Side-chain swaps in a minibinder for 8-oxo-dGTP diphosphatase

The target is 8-oxo-dGTP diphosphatase from Rhodobacterales.

Target sequence: MGDDSAFAGAKVALFLGADLLVIRRDAHKPIPWPGYLDFPGGGREAGETPEDCVLRETREEVGLDLAAAELSWRRRYVDRAGPVWFFACRLPAERRGQVVFGEEGQGWGLMRPEAYLGHPDAIPHFADRLRDYLASAGA

Starting binder: MSEEEFEELAEEYIELFRRFRELQREYEREHGGTYEESYEEVKRTAGFSEEELEVIDIMANGYISDKEFRRRLRRFRR

Modelled complex:
């Protein structure tokens, strides 16, 4: 079997209107990137496509039911986890009322994408991938 | 391992990762470069043990679940 099934996880840069949804990771738990600002997403479960993975994680973490058609951009990256996928999704600002935080992490919030890119708590390769998306979207 | 033992281990690993991140930022301030470049250079030059480097790699994994993370960390404390 080829390595096409080696995809390890998926994340989404999720916009509610002009603002990027972020999740503050717990700072004092034994978890990766403690205290950093994260995006919805996580590791693959058996049998999932990248879209399945990111849709499931988004629902679990922030309570939003996305359709695959709402994922407007995707790119494959290879990092320490192996092959991974990074998506973008832009929703109307009104969808913020639908967020139900799943109690993983310290909370969620909204920030402008440029604030994330300059934030000391941004996960650096997610900031790089957000930059890739913004450049590709005609910035 | 007990929850107490895991909590003590977590504090050690969080501090290890924090030190690694500070060295990366210091490298980037002095030499420029990308996150990936500083990552590889600090791993190569800063004198971390093989075990410490393994922990750093797990702590830097942005896609691992907490459950899988805990499973991998238990391997180092037998």
């Amino acid at each position: 079997m080829g390595d096409d099934s080696a995809f390890a996880g998926a994340k989404v840069a999720l916009f509610l209107g002009a603002d990027l949804l972020v999740i503050r990771r717990d700072a004092h738990k034994p978890i990766p990137w403690p205290g950093y600002l994260d995006f919805p997403g996580g590791g693959r479960e058996a049998g999932e496509t990248p879209e399945d993975c990111v849709l499931r994680e988004t629902r679990e973490e922030v309570g939003l039911d996305l359709a695959a058609a709402e994922l407007s951009w995707r790119r494959r990256y290879v990092d320490r986890a192996g092959p991974v996928w990074f998506f973008a999704c832009r929703l109307p600002a009104e969808r913020r009322g639908q967020v139900v935080f799943g109690e993983e992490g310290q909370g969620w919030g909204l920030m402008r994408p440029e604030a994330y890119l300059g934030h000391p708590d941004a996960i650096p390769h997610f900031a790089d991938r957000l930059r890739d998306y913004l450049a590709s979207a005609g910035a | 391992m007990s929850e107490e033992e895991f909590e003590e281990l977590a504090e050690e690993y969080i501090e290890l990762f924090r030190r690694f991140r500070e060295l990366q930022r210091e490298y980037e301030r002095e030499h420029g470069g990308t996150y990936e470049e500083s990552y590889e250079e600090v791993k190569r030059t800063a004198g971390f043990s093989e075990e410490e480097l393994e922990v750093i790699d797990i702590m830097a994994n942005g896609y691992i679940s907490d459950k899988e993370f805990r499973r991998r960390l238990r391997r180092f404390r037998r």

None of these binders has been made or tested, so every structure and binding effect is a prediction.

Q: Is the binder swap Asp66→Asn neutral for binding?

A: Yes, it is predicted to be about neutral. Asp66, on the binder's fourth helix, sits near another negative charge, target Glu104. Asparagine replaces that repulsion with a hydrogen bond, to no clear benefit. The starting binder remains the template, the best design so far, on which each variant is built.

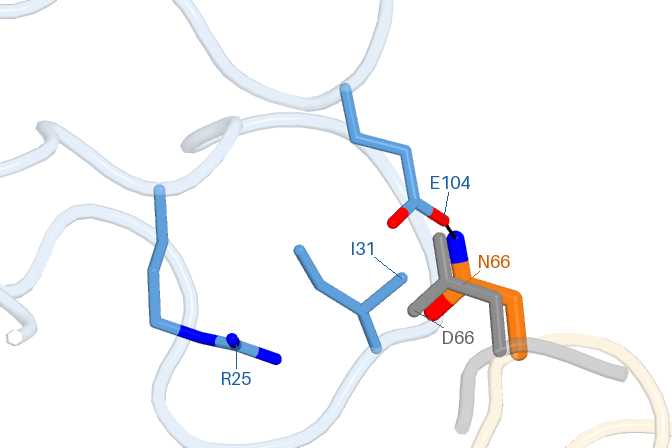
Asp66→Asn near target Arg25, Ile31 and Glu104, with the old side chain gray, the new one orange and target residues blue. In every panel, a dashed line is a polar contact in that particular model; the description keeps to bonds found in a majority of the models.

Q: How does binding shift, if at all, with Ile14→Ala/Ser38→Phe?

A: Predicted binding shifts sharply downward. Ile14, on the first helix, rests against target His28 and Pro34, and alanine loses both. Binder position 38 makes no lasting target contact either way. The shortened side chain at 14 is the likelier cause, though the swaps are not tried separately.

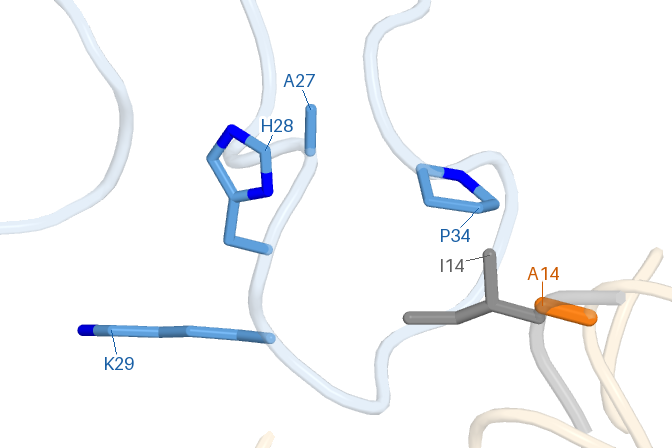
Ile14→Ala beside target Ala27, His28, Lys29 and Pro34.

Q: What is the effect of Met59→Val on binding?

A: Strongly unfavourable, by prediction. Met59, on the third helix, lies against target Ile31 and Pro34. Valine keeps the backbone hydrogen bond to target Trp33 but loses both side-chain contacts, which suggests that this loop needs methionine's long, flexible reach.

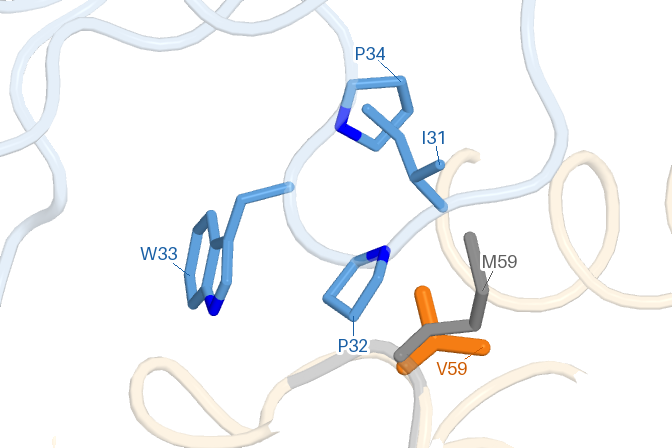
Met59→Val beside target Ile31, Pro32, Trp33 and Pro34.

Q: Is Arg21→Phe worth synthesizing for tighter binding?

A: No, it is expected to bind far worse. Arg21, on the first helix, leans on target Trp33 and Pro124 and hydrogen-bonds to target Tyr36. Phenylalanine touches all three but cannot make that bond, and binder Ile14, Phe17 and Ala60 each lose a contact. Nonpolar contact alone seems insufficient here.

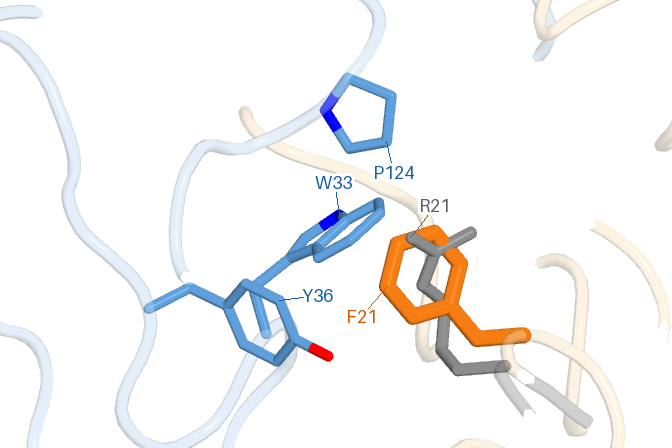
Arg21→Phe among target Trp33, Tyr36 and Pro124.

Q: What is the expected outcome of Arg21→Trp/Met59→Val relative to the template?

A: Binding is expected to be impaired. Tryptophan, whose ring can donate a hydrogen bond, keeps arginine's contacts, including the bond to target Tyr36. Binder Val59 only grazes target Pro32 and Trp33 and lacks the backbone bond. Valine is the natural suspect, since it also fares badly alone.

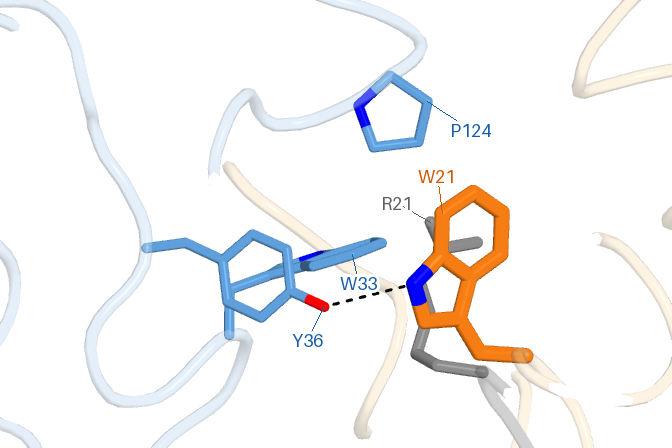
Arg21→Trp among target Trp33, Tyr36 and Pro124.

Q: Does Ala10→Ile/Phe17→Trp/Ile58→Trp cost us any binding?

A: Yes, the predicted loss is large. The enlarged residues keep their partners: Ile10 meets target Pro30, Trp17 meets target Trp33 and Pro34, and Trp58 brushes target Pro32. Elsewhere, binder Phe6 and Ala60 lose contacts, and binder Tyr63 loses its hydrogen bond to target Arg129. The combined bulk may disturb the wider fit.

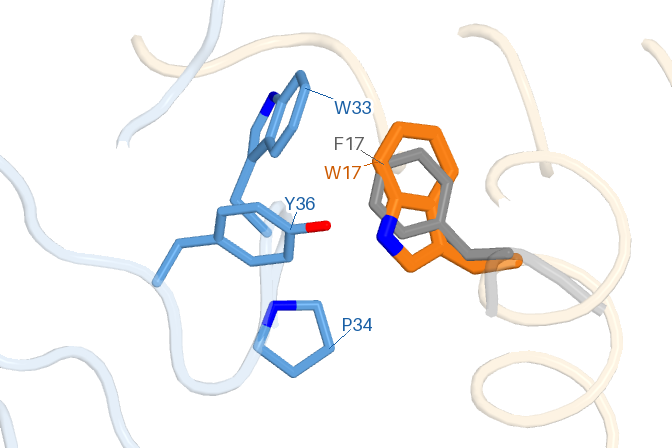
Phe17→Trp beside target Trp33, Pro34 and Tyr36.

Q: Is Glu36→Gly a neutral change?

A: Yes, predicted binding is about the same, and the template stays. Glu36, on the binder's second helix, only skims target His125, so there appears to be little to lose by removing its side chain.

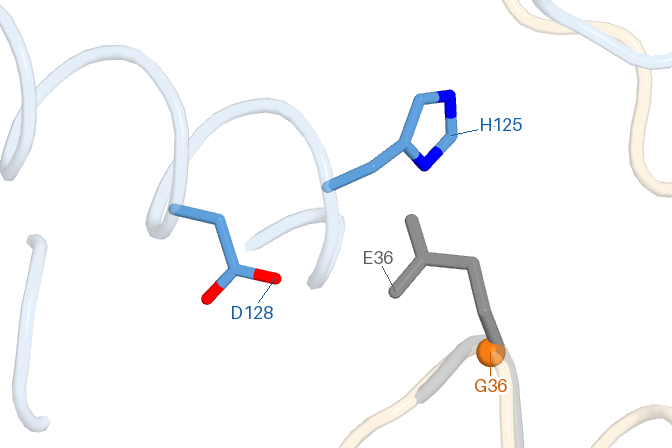
Glu36→Gly near target His125 and Asp128.

Q: Which way, if any, does Asp57→Glu move binding?

A: It hardly moves in the prediction, so the swap is not kept. The longer acid, on the third helix, turns a glancing contact with target Arg80 into a salt bridge. Binder Arg25 gains a hydrogen bond to the backbone of target Pro120, while binder Tyr35 leaves target His125. These changes may offset one another.

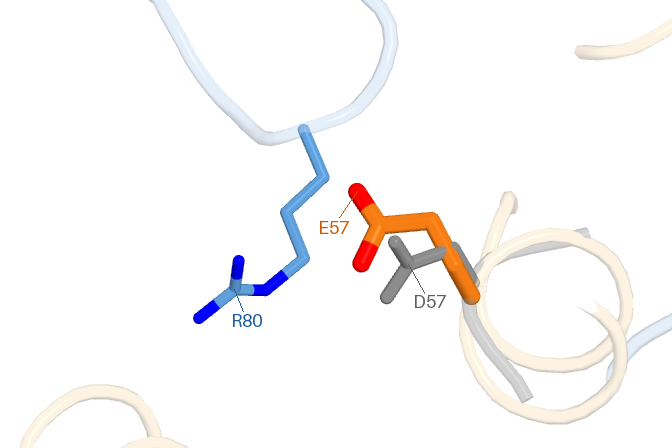
Asp57→Glu beside target Arg80.

Q: How would you characterise the effect of Arg25→Val/Tyr35→Trp/Ile64→Phe?

A: Unfavourable: modelled binding suffers. Valine cannot make binder Arg25's hydrogen bond to target Tyr36. Trp35, on the second helix, keeps target Pro124 and His125 but loses Trp33, and Phe64, in the binder's loop, loses isoleucine's hold on target Pro32. Any of these losses could contribute.

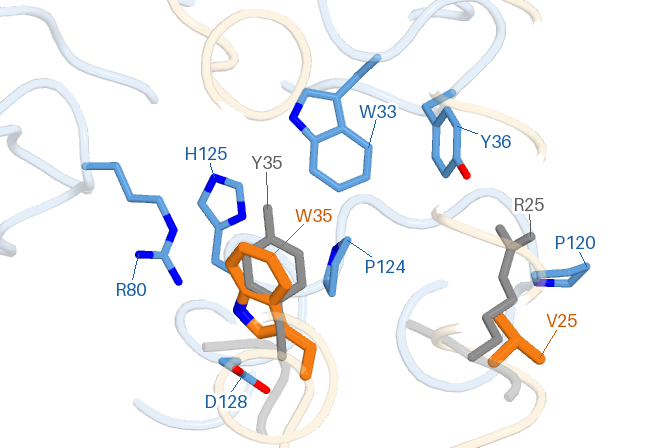
Arg25→Val/Tyr35→Trp with target residues including Trp33, Tyr36, Pro124 and His125.

Q: If tighter binding is the goal, is Phe17→Met/Asn61→Asp worth making?

A: No, it is predicted to bind worse. Phe17, on the first helix, spans target Trp33 and Pro34, whereas methionine meets only Trp33. Binder position 61 keeps the same faint contacts. Binder Asp57 gains a salt bridge to target Arg80, but binder Ile14, Arg21 and Met59 each lose an interaction. A flat ring at 17 may fit the target's proline better.

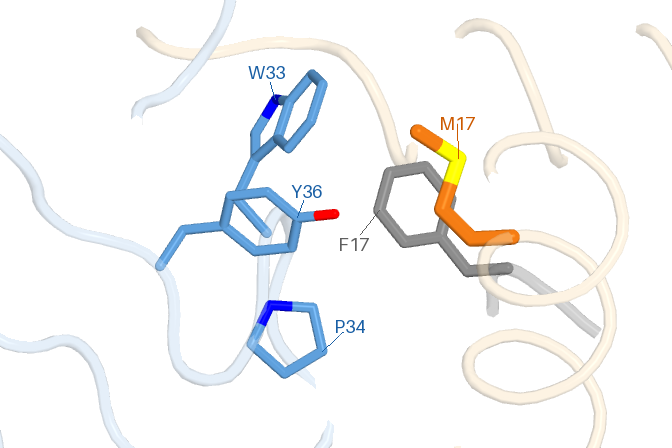
Phe17→Met beside target Trp33, Pro34 and Tyr36.

Q: How should Arg25→Phe/Asp57→Glu/Ile64→Gln compare with the template?

A: Its computed binding is weaker. Binder Glu57 again pairs with target Arg80, but Phe25 loses the hydrogen bond to target Tyr36, and polar Gln64 scarcely reaches target Pro32. Since Asp57→Glu is neutral alone, the cost probably comes from one or both of the other swaps.

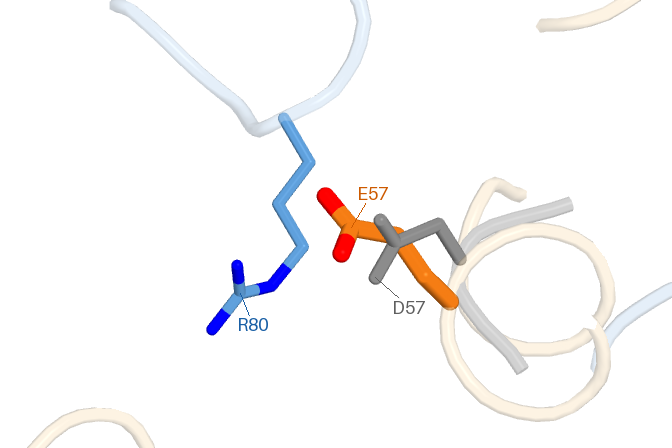
The Asp57→Glu swap of this variant, with target Arg80.

Q: Is there any binding cost to Met59→Leu/Ala60→Met?

A: Yes, predicted binding falls. Both third-helix positions keep their backbone hydrogen bonds to target Trp33, but leucine, like valine, loses target Ile31 and Pro34. New contacts from the binder's first helix do not make up the difference. A branched residue again seems a poor substitute for Met59, although Met60 may share the blame.

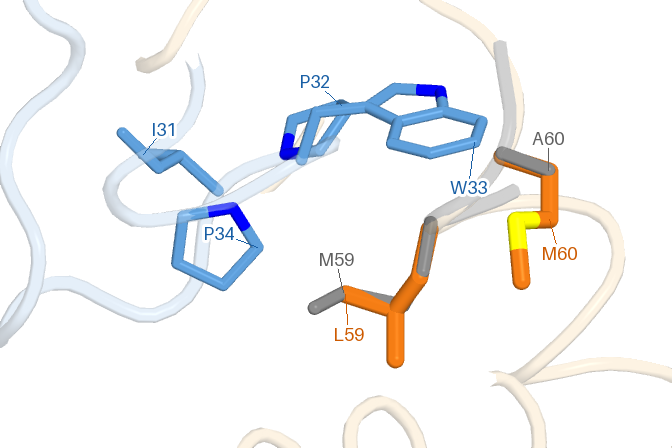
Met59→Leu/Ala60→Met beside target Ile31, Pro32, Trp33 and Pro34.

Q: Is Gly62→Pro neutral as far as binding goes?

A: No, it is predicted to be beneficial, and this variant becomes the template. Gly62, in the loop between the binder's last two helices, makes only fleeting contacts. Proline's ring settles against target Trp33 and Phe126, and binder Tyr63 gains target Gly42, though binder Ala60 no longer rests on Trp33. Proline suits aromatic faces and may also stiffen the loop in a useful shape.

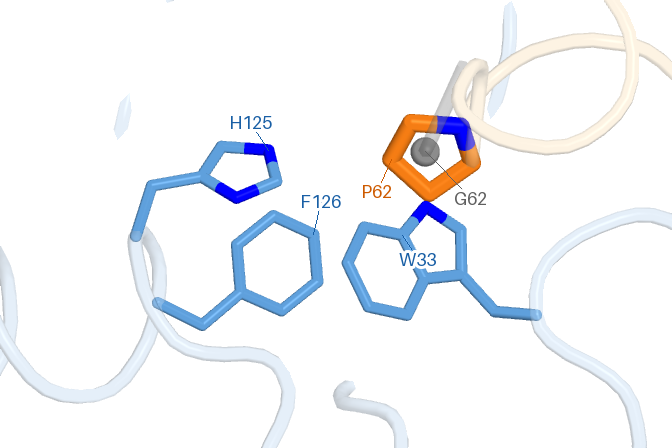
Gly62→Pro near target Trp33, His125 and Phe126.

Q: Does binding shift with Asp66→Asn/Phe69→Ala?

A: It shifts upward in the prediction, and both fourth-helix swaps join the template. Where Asp66 now only brushes target Ile31, asparagine meets target Ile31 and Glu104 and hydrogen-bonds to target Arg25. Alanine keeps target Pro32 but gives up Pro30 and Ile31, where binder Met59, Arg70 and Leu73 gain contacts. Removing the ring may let the helix sit closer. Asp66→Asn was neutral alone, but on a different template, so the credit is uncertain.

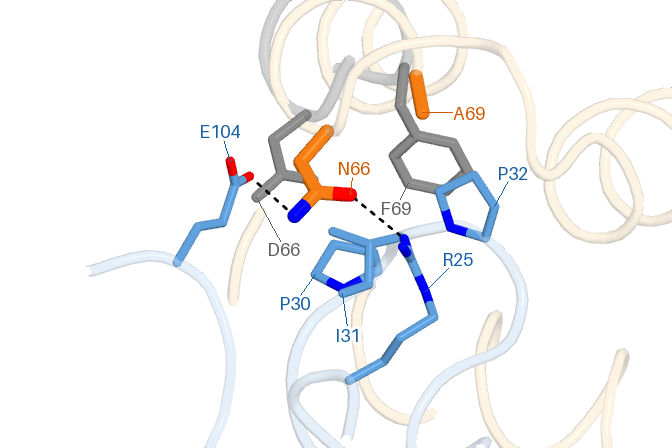
Asp66→Asn/Phe69→Ala with target Arg25, Pro30, Ile31, Pro32 and Glu104.

Q: Would Pro62→Val be worth synthesizing as a tighter binder?

A: No, it is predicted to be far worse. The variant cannot be placed reliably on the target, so its contacts offer no explanation. Proline rests on target Trp33 and Phe126, and its advantage over both glycine and valine suggests that its ring shape or backbone constraint matters. Pro62 stays.

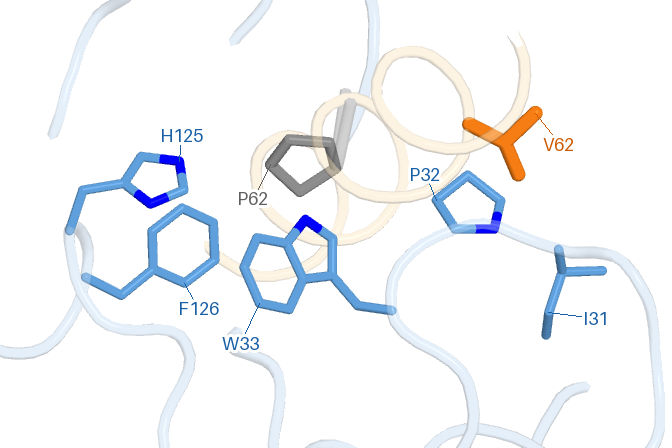
Pro62→Val laid onto the template's pose, near target Ile31, Pro32, Trp33, His125 and Phe126.

Q: What should we expect from Tyr13→Phe/Glu28→Leu/Asn66→Asp relative to the template?

A: Predicted binding improves, and this becomes the template. On the first helix, Phe13 lies against target Pro30, which tyrosine only grazed, while position 28 has no lasting target contact either way. The restored Asp66 keeps target Ile31 and forms a salt bridge with target Arg25, despite the like charge of target Glu104 nearby. The new ring contact and the charge pair are both plausible contributors, but no swap is isolated.

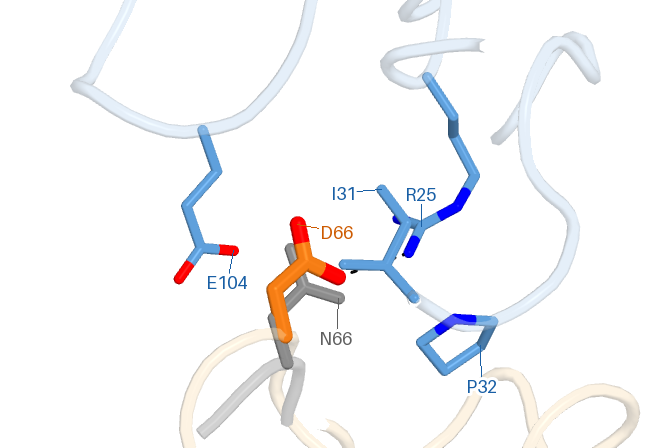
Asn66→Asp near target Arg25, Ile31, Pro32 and Glu104.

Q: Does Ile14→Val/Asp66→Leu cost anything in binding?

A: Yes, modelled binding drops. Binder Ile14 now touches target His28, Lys29, Pro30 and Pro34, and the smaller valine retains only Pro34. Leu66 keeps target Ile31 but cannot pair with target Arg25, and binder Arg70 loses Ile31. Either the reduced contact or the missing salt bridge could be responsible.

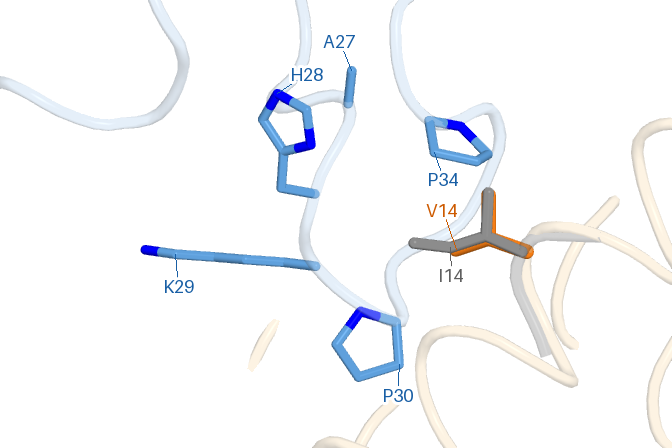
Ile14→Val beside target Ala27, His28, Lys29, Pro30 and Pro34.

Q: Is Arg70→Lys a neutral swap?

A: Yes, computed binding is about the same, and the template keeps arginine. On the fourth helix, Arg70 touches target Pro30 and Ile31. Lysine, also long and positive, keeps only Ile31, which appears to be enough.

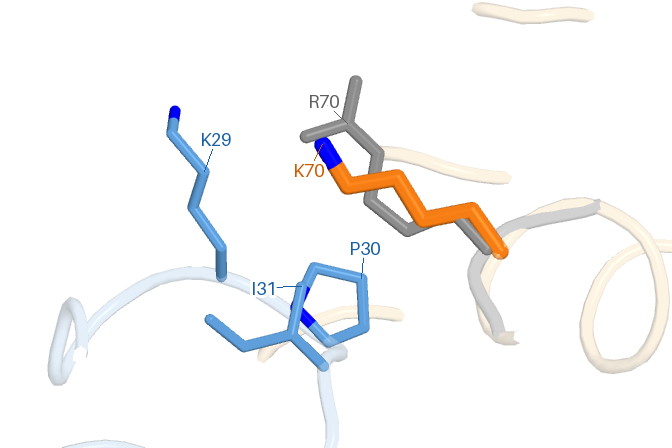
Arg70→Lys beside target Lys29, Pro30 and Ile31.

The best design overall carries Tyr13→Phe/Glu28→Leu/Gly62→Pro/Phe69→Ala, with position 66 back at its original aspartate. It is predicted to bind far better than the starting binder, and its interface is modelled with confidence.

Final binder: MSEEEFEELAEEFIELFRRFRELQREYLREHGGTYEESYEEVKRTAGFSEEELEVIDIMANPYISDKEARRRLRRFRR

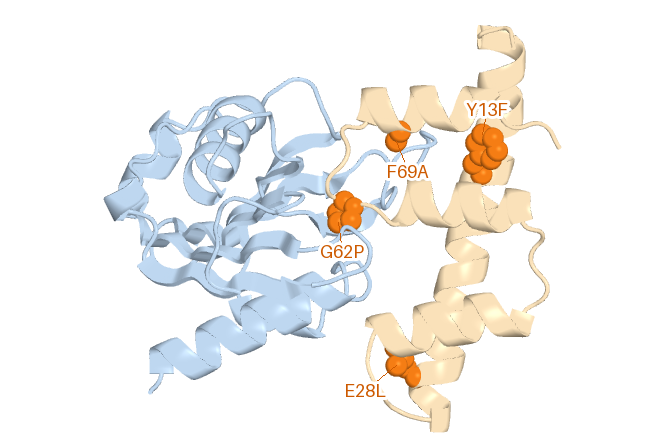
The final complex, with the target pale blue, the binder pale orange and the side chains that differ from the start as orange spheres.

The predictions favour a binder that fits closely around the target loop from His28 to Pro34. Binder Ile14, Phe17 and Met59 carry much of this nonpolar contact, joined by Phe13 and Ile64. The evidence is most direct for a long, unbranched methionine at 59. In the binder's loop, proline is favoured at 62, against target Trp33 and Phe126. Neighbouring Tyr63 makes extensive contacts, though it is never varied.

Polar groups appear useful where they have specific partners. Binder Arg21 and Arg25 donate hydrogen bonds to target Tyr36, and binder Asp66 pairs with target Arg25, although asparagine also serves at 66. A small residue at binder position 69 accompanies a gain, and position 70 accepts arginine or lysine.

The predictions argue against valine at binder positions 59 or 62 and phenylalanine at 21. Less directly, from combined swaps, they discourage shrinking Ile14, replacing Phe17 or Ile64, and putting nonpolar residues at binder positions 25 or 66. An added salt bridge to target Arg80 brings no clear predicted gain on its own, so the fit around the target's proline-rich loop comes first.